# Shaping a nanobody against a Halodesulfovibrio ankyrin

A histidine sits on one of this target's helices, offering both a flat ring to lean on and nitrogens for hydrogen bonding. The site around it combines small aliphatic side chains with charged ones. The target is an ankyrin from Halodesulfovibrio, possibly one domain of the protein, and the binder is a 122-residue nanobody. Every structure and outcome here comes from computation, with no affinity measured.

Target sequence: MLDYSDCIERDDVGKVKKMLKRKLISPYYFTEEDCFITPIATAAHHGSIGCLLLLCSHGAVTNLRTTKKQTLSPLVAAIVSNQPRYIKIQMLKILQENGCRF

Starting nanobody: QVQLVESGGGLVQAGGSLRLSCAASGSDSSSPVFGWYRQAPGKQRELVAVINRDGFTLYADSVEGRSTISSDNAKNTVYLQLSSLKPEDTAVYYCNALELRDNRYPRYEQYWGQGTQVTVSS

Numbering runs sequentially along each chain, with no antibody scheme. Initially, the binder's CDR3 covers that histidine, H45, along with target I37, L72 and V80. CDR1 also touches V80, CDR2 lies against target I79 through L92, and the framework meets target R101 and F102.

Each step makes one edit to the incumbent, the best design so far, and is compared with it. Edited residues always belong to the binder.

## The CDR3 loop

Step 1. Is binding lost with L98->R in CDR3?

Prediction: Yes, binding declines sharply. L98 packs against target L72 and V80, whereas arginine keeps only L72. Elsewhere, binder L58 leaves target L75, binder Y108 stops packing on target H45, and the salt bridge from binder D61 to target R101 disappears. A long, charged side chain probably suits this nonpolar patch poorly.

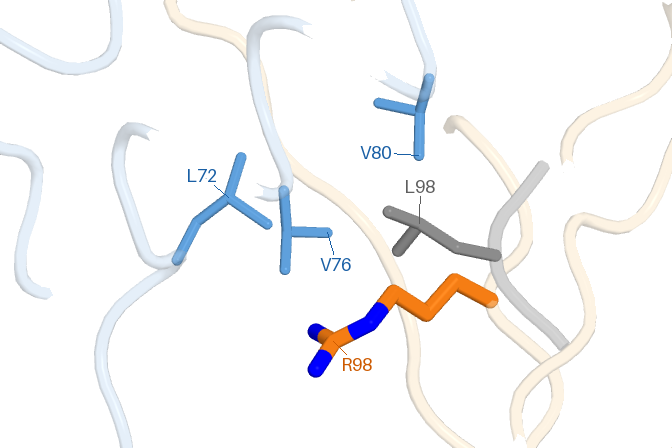
L98->R beside target L72, V76 and V80, with the old side chain gray, the new one orange and target residues blue. Throughout, dashed lines are the polar contacts of just the one model drawn; a bond that most other predictions lack is treated as absent in the text.

Step 2. Could Y108->L in CDR3 boost affinity for the target?

Prediction: No, it likely reduces binding greatly. Y108 lies against target I37, H45, L72 and V80 and hydrogen-bonds to H45. With leucine, the model cannot place the binder reliably. Hydrophobicity alone appears insufficient here.

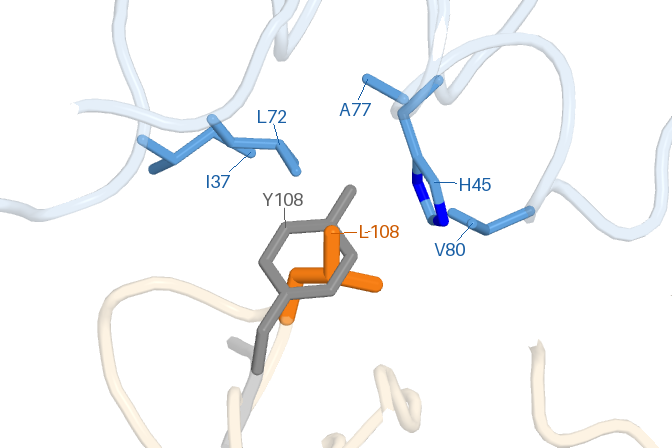
Y108->L with target I37, H45, L72, A77 and V80.

Step 3. Is binding diminished in the CDR3 variant R104->W?

Prediction: Yes, severely diminished. R104 only grazes target E9 and H46, yet the tryptophan variant has no dependable binding position. Such light contacts do not explain the drop, although losing a positive charge near acidic E9 could contribute.

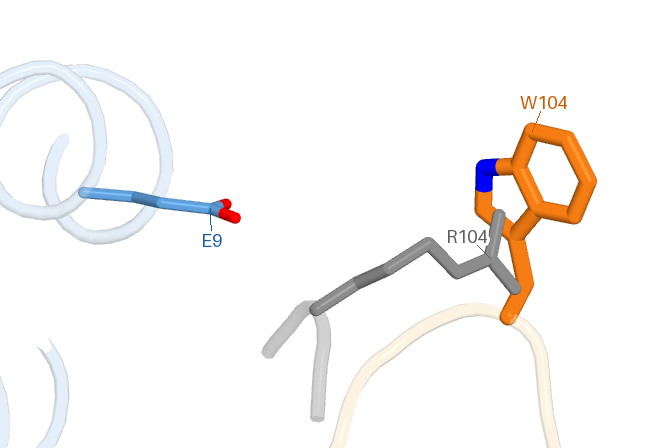
R104->W near target E9, with the variant laid onto the earlier design's pose.

Step 4. Is binding lost with L98->G in CDR3?

Prediction: Yes, binding falls steeply. Glycine removes the side chain that covers target L72 and V80, and no trustworthy complex emerges. Together with the arginine result, this suggests that position 98 needs nonpolar bulk.

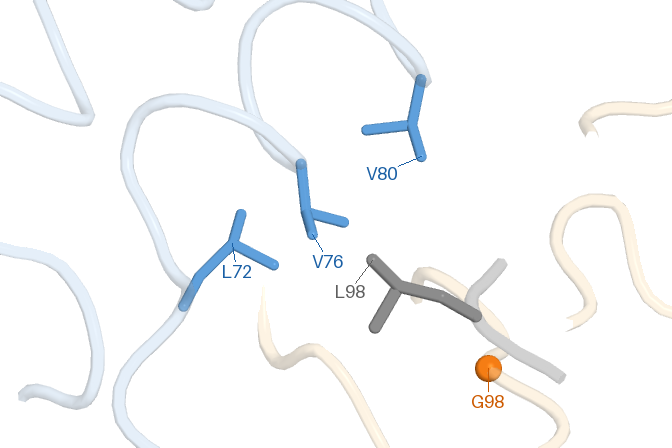
L98->G with target L72, V76 and V80.

Step 5. Could Y108->R in CDR3 strengthen binding?

Prediction: No, it likely weakens binding by a wide margin. The ring that spans target I37, H45, L72 and V80 gives way to a flexible, charged chain, and the binder's placement becomes uncertain. Arginine can donate hydrogen bonds, but its charge is probably unwelcome among these mostly nonpolar neighbors.

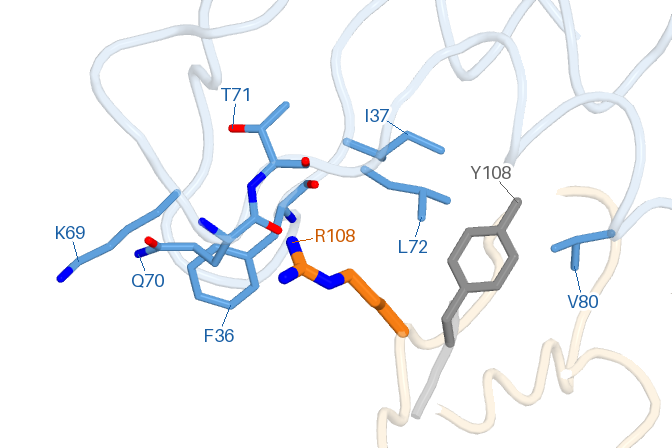
Y108->R, laid onto the earlier design's pose, near target residues including I37, L72 and V80.

## CDR2 and CDR1 beside target I79 and V80

Step 6. Is binding diminished in the CDR2 variant N52->E?

Prediction: Yes, heavily diminished. N52 hydrogen-bonds to the backbone of target I79, while the glutamate variant finds no convincing fit. Glutamate is longer, charged and unable to donate a side-chain hydrogen bond, any of which could spoil that close approach. The starting design remains the incumbent.

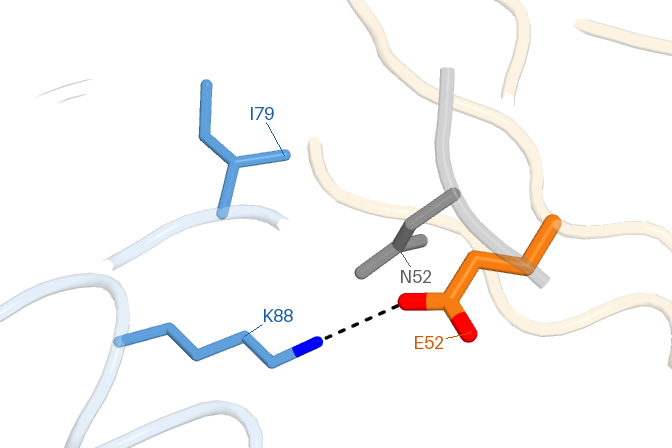
N52->E with target I79 and K88.

Step 7. Is binding lost with F56->M in CDR2?

Prediction: No, it is gained. F56 packs against target I79, R85, K88, I89 and L92, while methionine keeps I79, R85 and K88. The reduced contact does not explain the gain, though a flexible side chain may settle more easily against the nonpolar stems of R85 and K88. The edit is carried forward in the new incumbent.

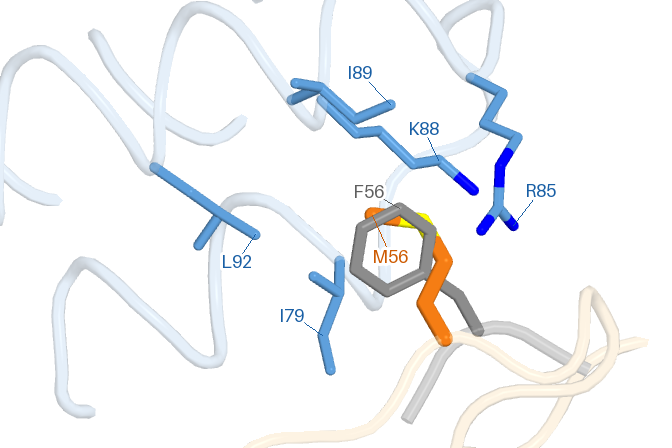
F56->M with target I79, R85, K88, I89 and L92.

Step 8. Could V33->A in CDR1 boost affinity?

Prediction: No, binding likely stays level. Valine rests on target V80, which the smaller alanine only brushes. Meanwhile, binder V50 picks up target I79 as binder M56 lets it go. The interface seems to tolerate less bulk here, but the incumbent keeps V33.

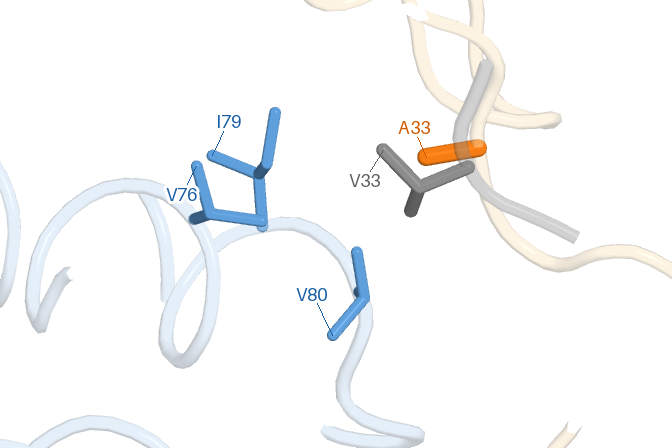
V33->A with target V76, I79 and V80.

## Contacts around target H45, L72 and I79

Step 9. Is binding diminished in the CDR3 variant N103->P?

Prediction: Yes, diminished. N103 hydrogen-bonds to target H45, whereas proline makes no lasting contact with the target. Proline has no polar side chain and restricts the backbone, so the missing bond, an altered loop shape or both may be responsible.

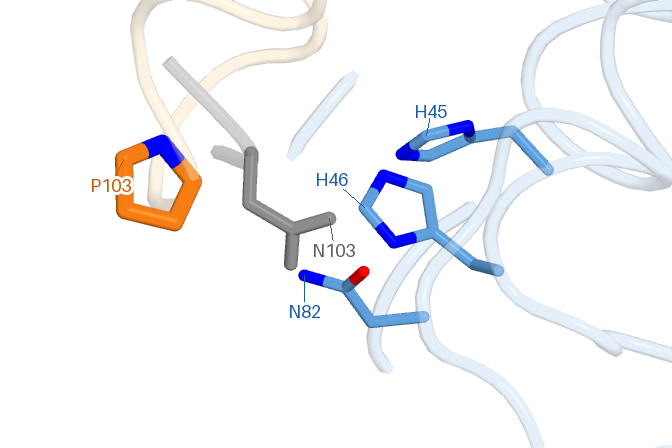
N103->P with target H45, H46 and N82.

Step 10. Is binding lost with Q110->R in CDR3?

Prediction: No, it is preserved. Q110 has no persistent target contact, and the longer arginine only skims target Q70, T71 and L72. This position probably lies at the rim, where a charge can stay in water. With no clear gain, the edit is left behind.

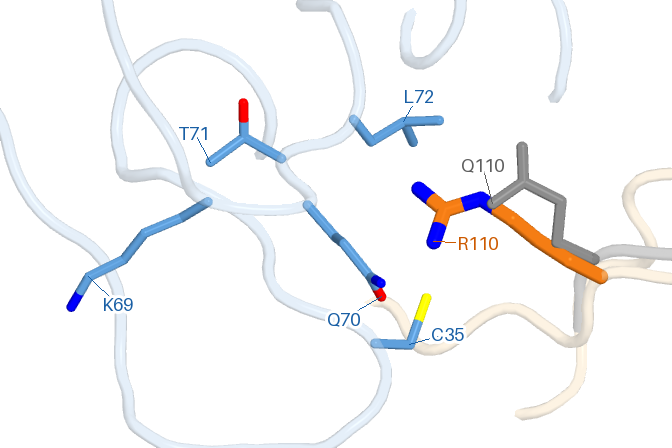
Q110->R near target residues including Q70, T71 and L72.

Step 11. Could Y108->Q in CDR3 improve binding?

Prediction: No, it likely reduces binding. Glutamine gives up tyrosine's packing and its hydrogen bond to target H45, making only glancing contact with target F36, Q70 and L72. Binder L100 gains target V80, but the hydrogen bonds from binder N103 to H45 and from the backbone of binder R104 to target H46 are lost. The ring may help hold the surrounding loop in place.

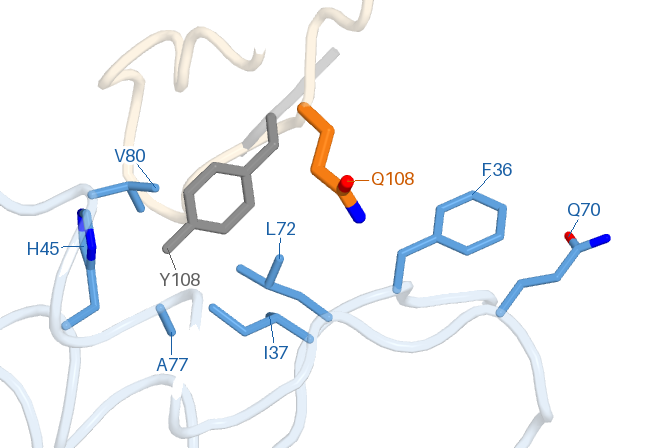
Y108->Q among target residues including F36, H45, Q70 and L72.

Step 12. Is binding diminished in the CDR2 variant L58->F?

Prediction: Yes, it is weaker. L58 fits among target L75, I79, L92 and F102, and phenylalanine keeps all but L75. Binder V50 also gains target I79 while binder M56 loses it, but that exchange is harmless in step 8. The likelier cause is that a broad, rigid ring fits this hydrophobic surface less well than branched leucine.

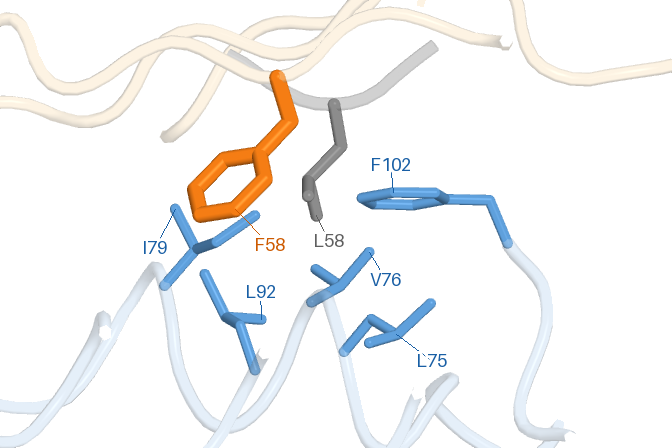
L58->F with target L75, V76, I79, L92 and F102.

Step 13. Is binding lost with P106->G in CDR3?

Prediction: Yes, binding declines. The incumbent's proline packs on target H45, while glycine only grazes target F36, I37 and H45. Binder N103 gains a backbone hydrogen bond to H45 and binder R104 a salt bridge to target E9, yet these do not compensate. Proline probably supplies both a packing surface and useful stiffness.

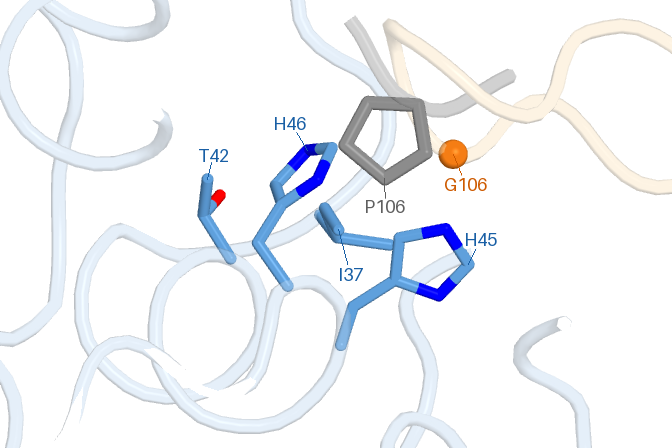
P106->G with target I37, T42, H45 and H46.

## Side chains facing target H45 and V80

Step 14. Could Y108->H in CDR3 boost affinity?

Prediction: No, binding likely stays about the same. Histidine holds on to target L72 and V80, though it loses tyrosine's contacts with target I37 and H45. Since leucine, arginine and glutamine all fare worse than tyrosine, a flat aromatic ring looks like the important feature. The incumbent retains Y108.

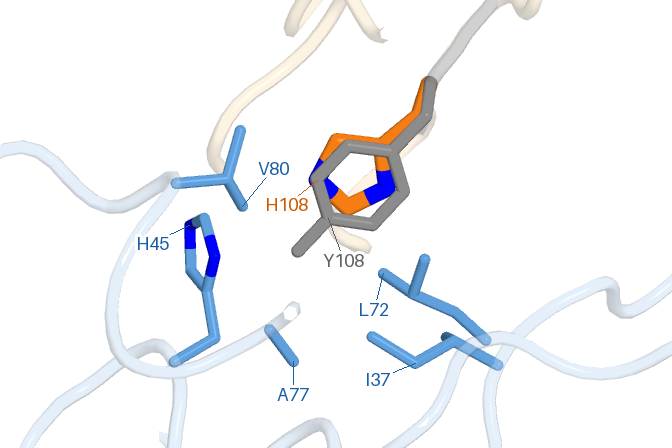
Y108->H with target I37, H45, L72, A77 and V80.

Step 15. Is binding diminished in the CDR3 variant L100->H?

Prediction: Yes, diminished. Both leucine and histidine pack on target H45, but the variant loses the hydrogen bond between binder N103 and H45. A polar ring here may disturb the way the loop meets the target's histidine.

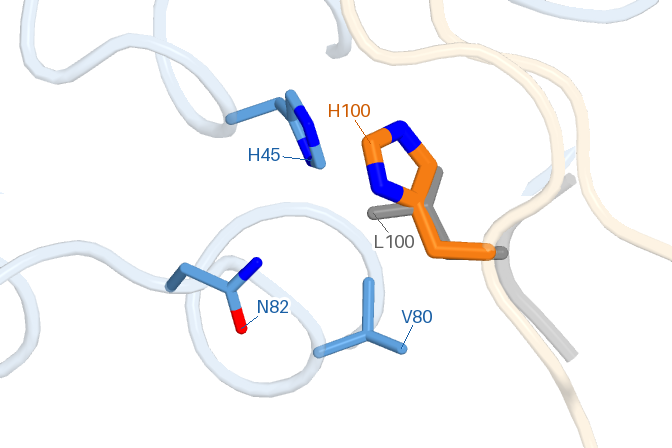
L100->H with target H45, V80 and N82.

Step 16. Is binding lost with L100->V in CDR3?

Prediction: No, binding improves. Valine keeps leucine's contact with target H45 and adds packing on target V80. Its compact, nonpolar shape seems to fit between them better than either leucine or histidine. V100 joins M56 in the new incumbent.

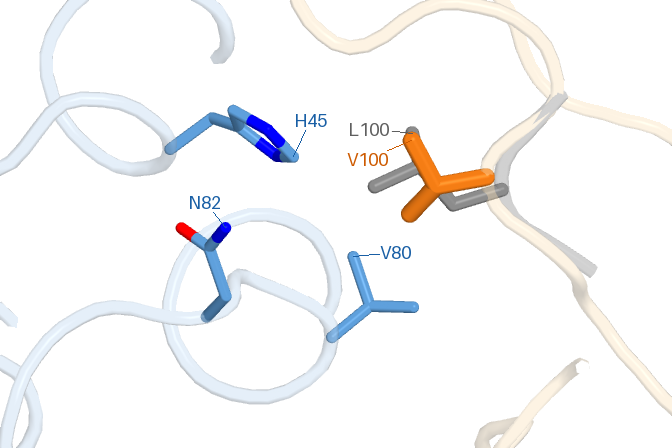
L100->V with target H45, V80 and N82.

Step 17. Could V33->F in CDR1 strengthen binding?

Prediction: No, it likely weakens binding. V33 now touches target I79 and V80, and phenylalanine adds target V76, while the backbone of binder Y105 gains a hydrogen bond to target T42. However, binder M56 leaves I79, binder V100 leaves V80, and binder D54 loses its backbone hydrogen bond to target R85. Given that alanine is tolerated, the large ring probably displaces its neighbors.

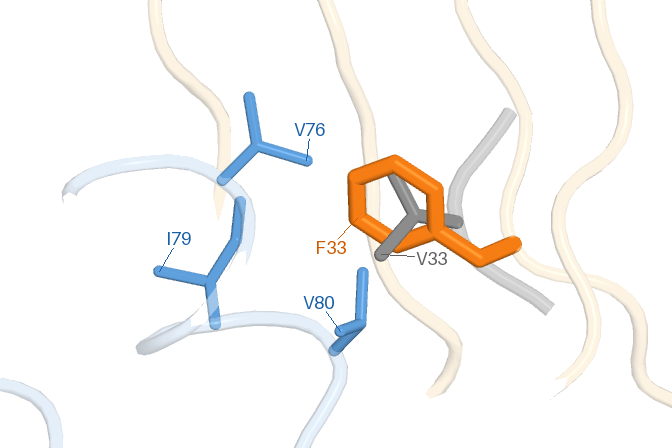
V33->F with target V76, I79 and V80.

Step 18. Is binding diminished in the CDR3 variant Y108->F?

Prediction: No, it is essentially undiminished. Phenylalanine preserves the packing on target I37, H45, L72 and V80. The hydrogen bond to H45 goes, as does one from the backbone of binder Y105 to target S5, at no clear cost. As with histidine, the ring appears to matter more than the hydroxyl. The incumbent stands.

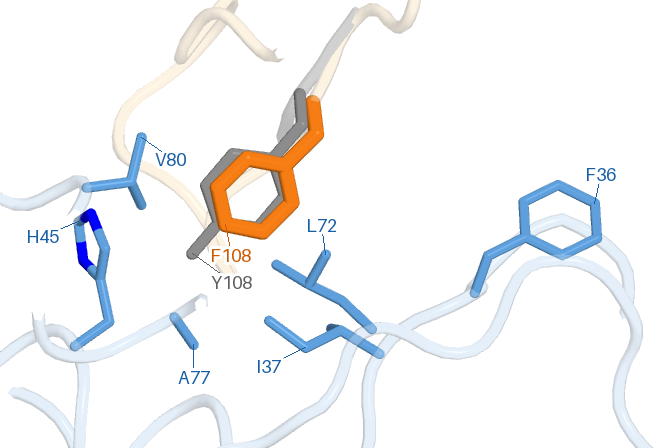
Y108->F with target F36, I37, H45, L72, A77 and V80.

## The assembled interface

The best design overall carries F56->M and L100->V. Its interface is modelled with confidence, and it is predicted to bind far better than the starting nanobody.

Final nanobody: QVQLVESGGGLVQAGGSLRLSCAASGSDSSSPVFGWYRQAPGKQRELVAVINRDGMTLYADSVEGRSTISSDNAKNTVYLQLSSLKPEDTAVYYCNALEVRDNRYPRYEQYWGQGTQVTVSS

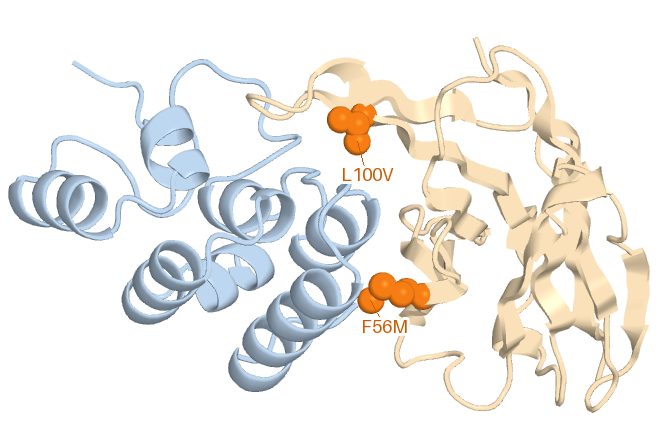
The whole final complex, with the target pale blue, the binder pale orange and side chains that differ from the start as orange spheres.

## What this target wants

Around target H45, L72 and V80, the predictions favor a CDR3 with leucine at 98, compact valine at 100 and an aromatic ring at 108, whether tyrosine, phenylalanine or histidine. They also favor keeping binder N103 for its hydrogen bond, P106 for its packing, and R104 despite its light contacts.

Along target I79 and the stretch from R85 to L92, they favor a CDR2 with asparagine at 52, flexible methionine at 56 and leucine at 58. Binder position 33 is best kept small, while 110 accepts glutamine or arginine. Salt bridges from binder D54 to target K88 and from binder D61 to target R101 persist in the final model, as does binder L47 against target F102, but no edit tests them directly.

The predictions argue against charge at binder positions 52, 98 and 108, glycine at 98 or 106, proline at 103, and large rings at 33, 58, 100 or 104. Added contacts can accompany weaker predicted binding, so the favored side chain is one that fits its patch and leaves its neighbors in place.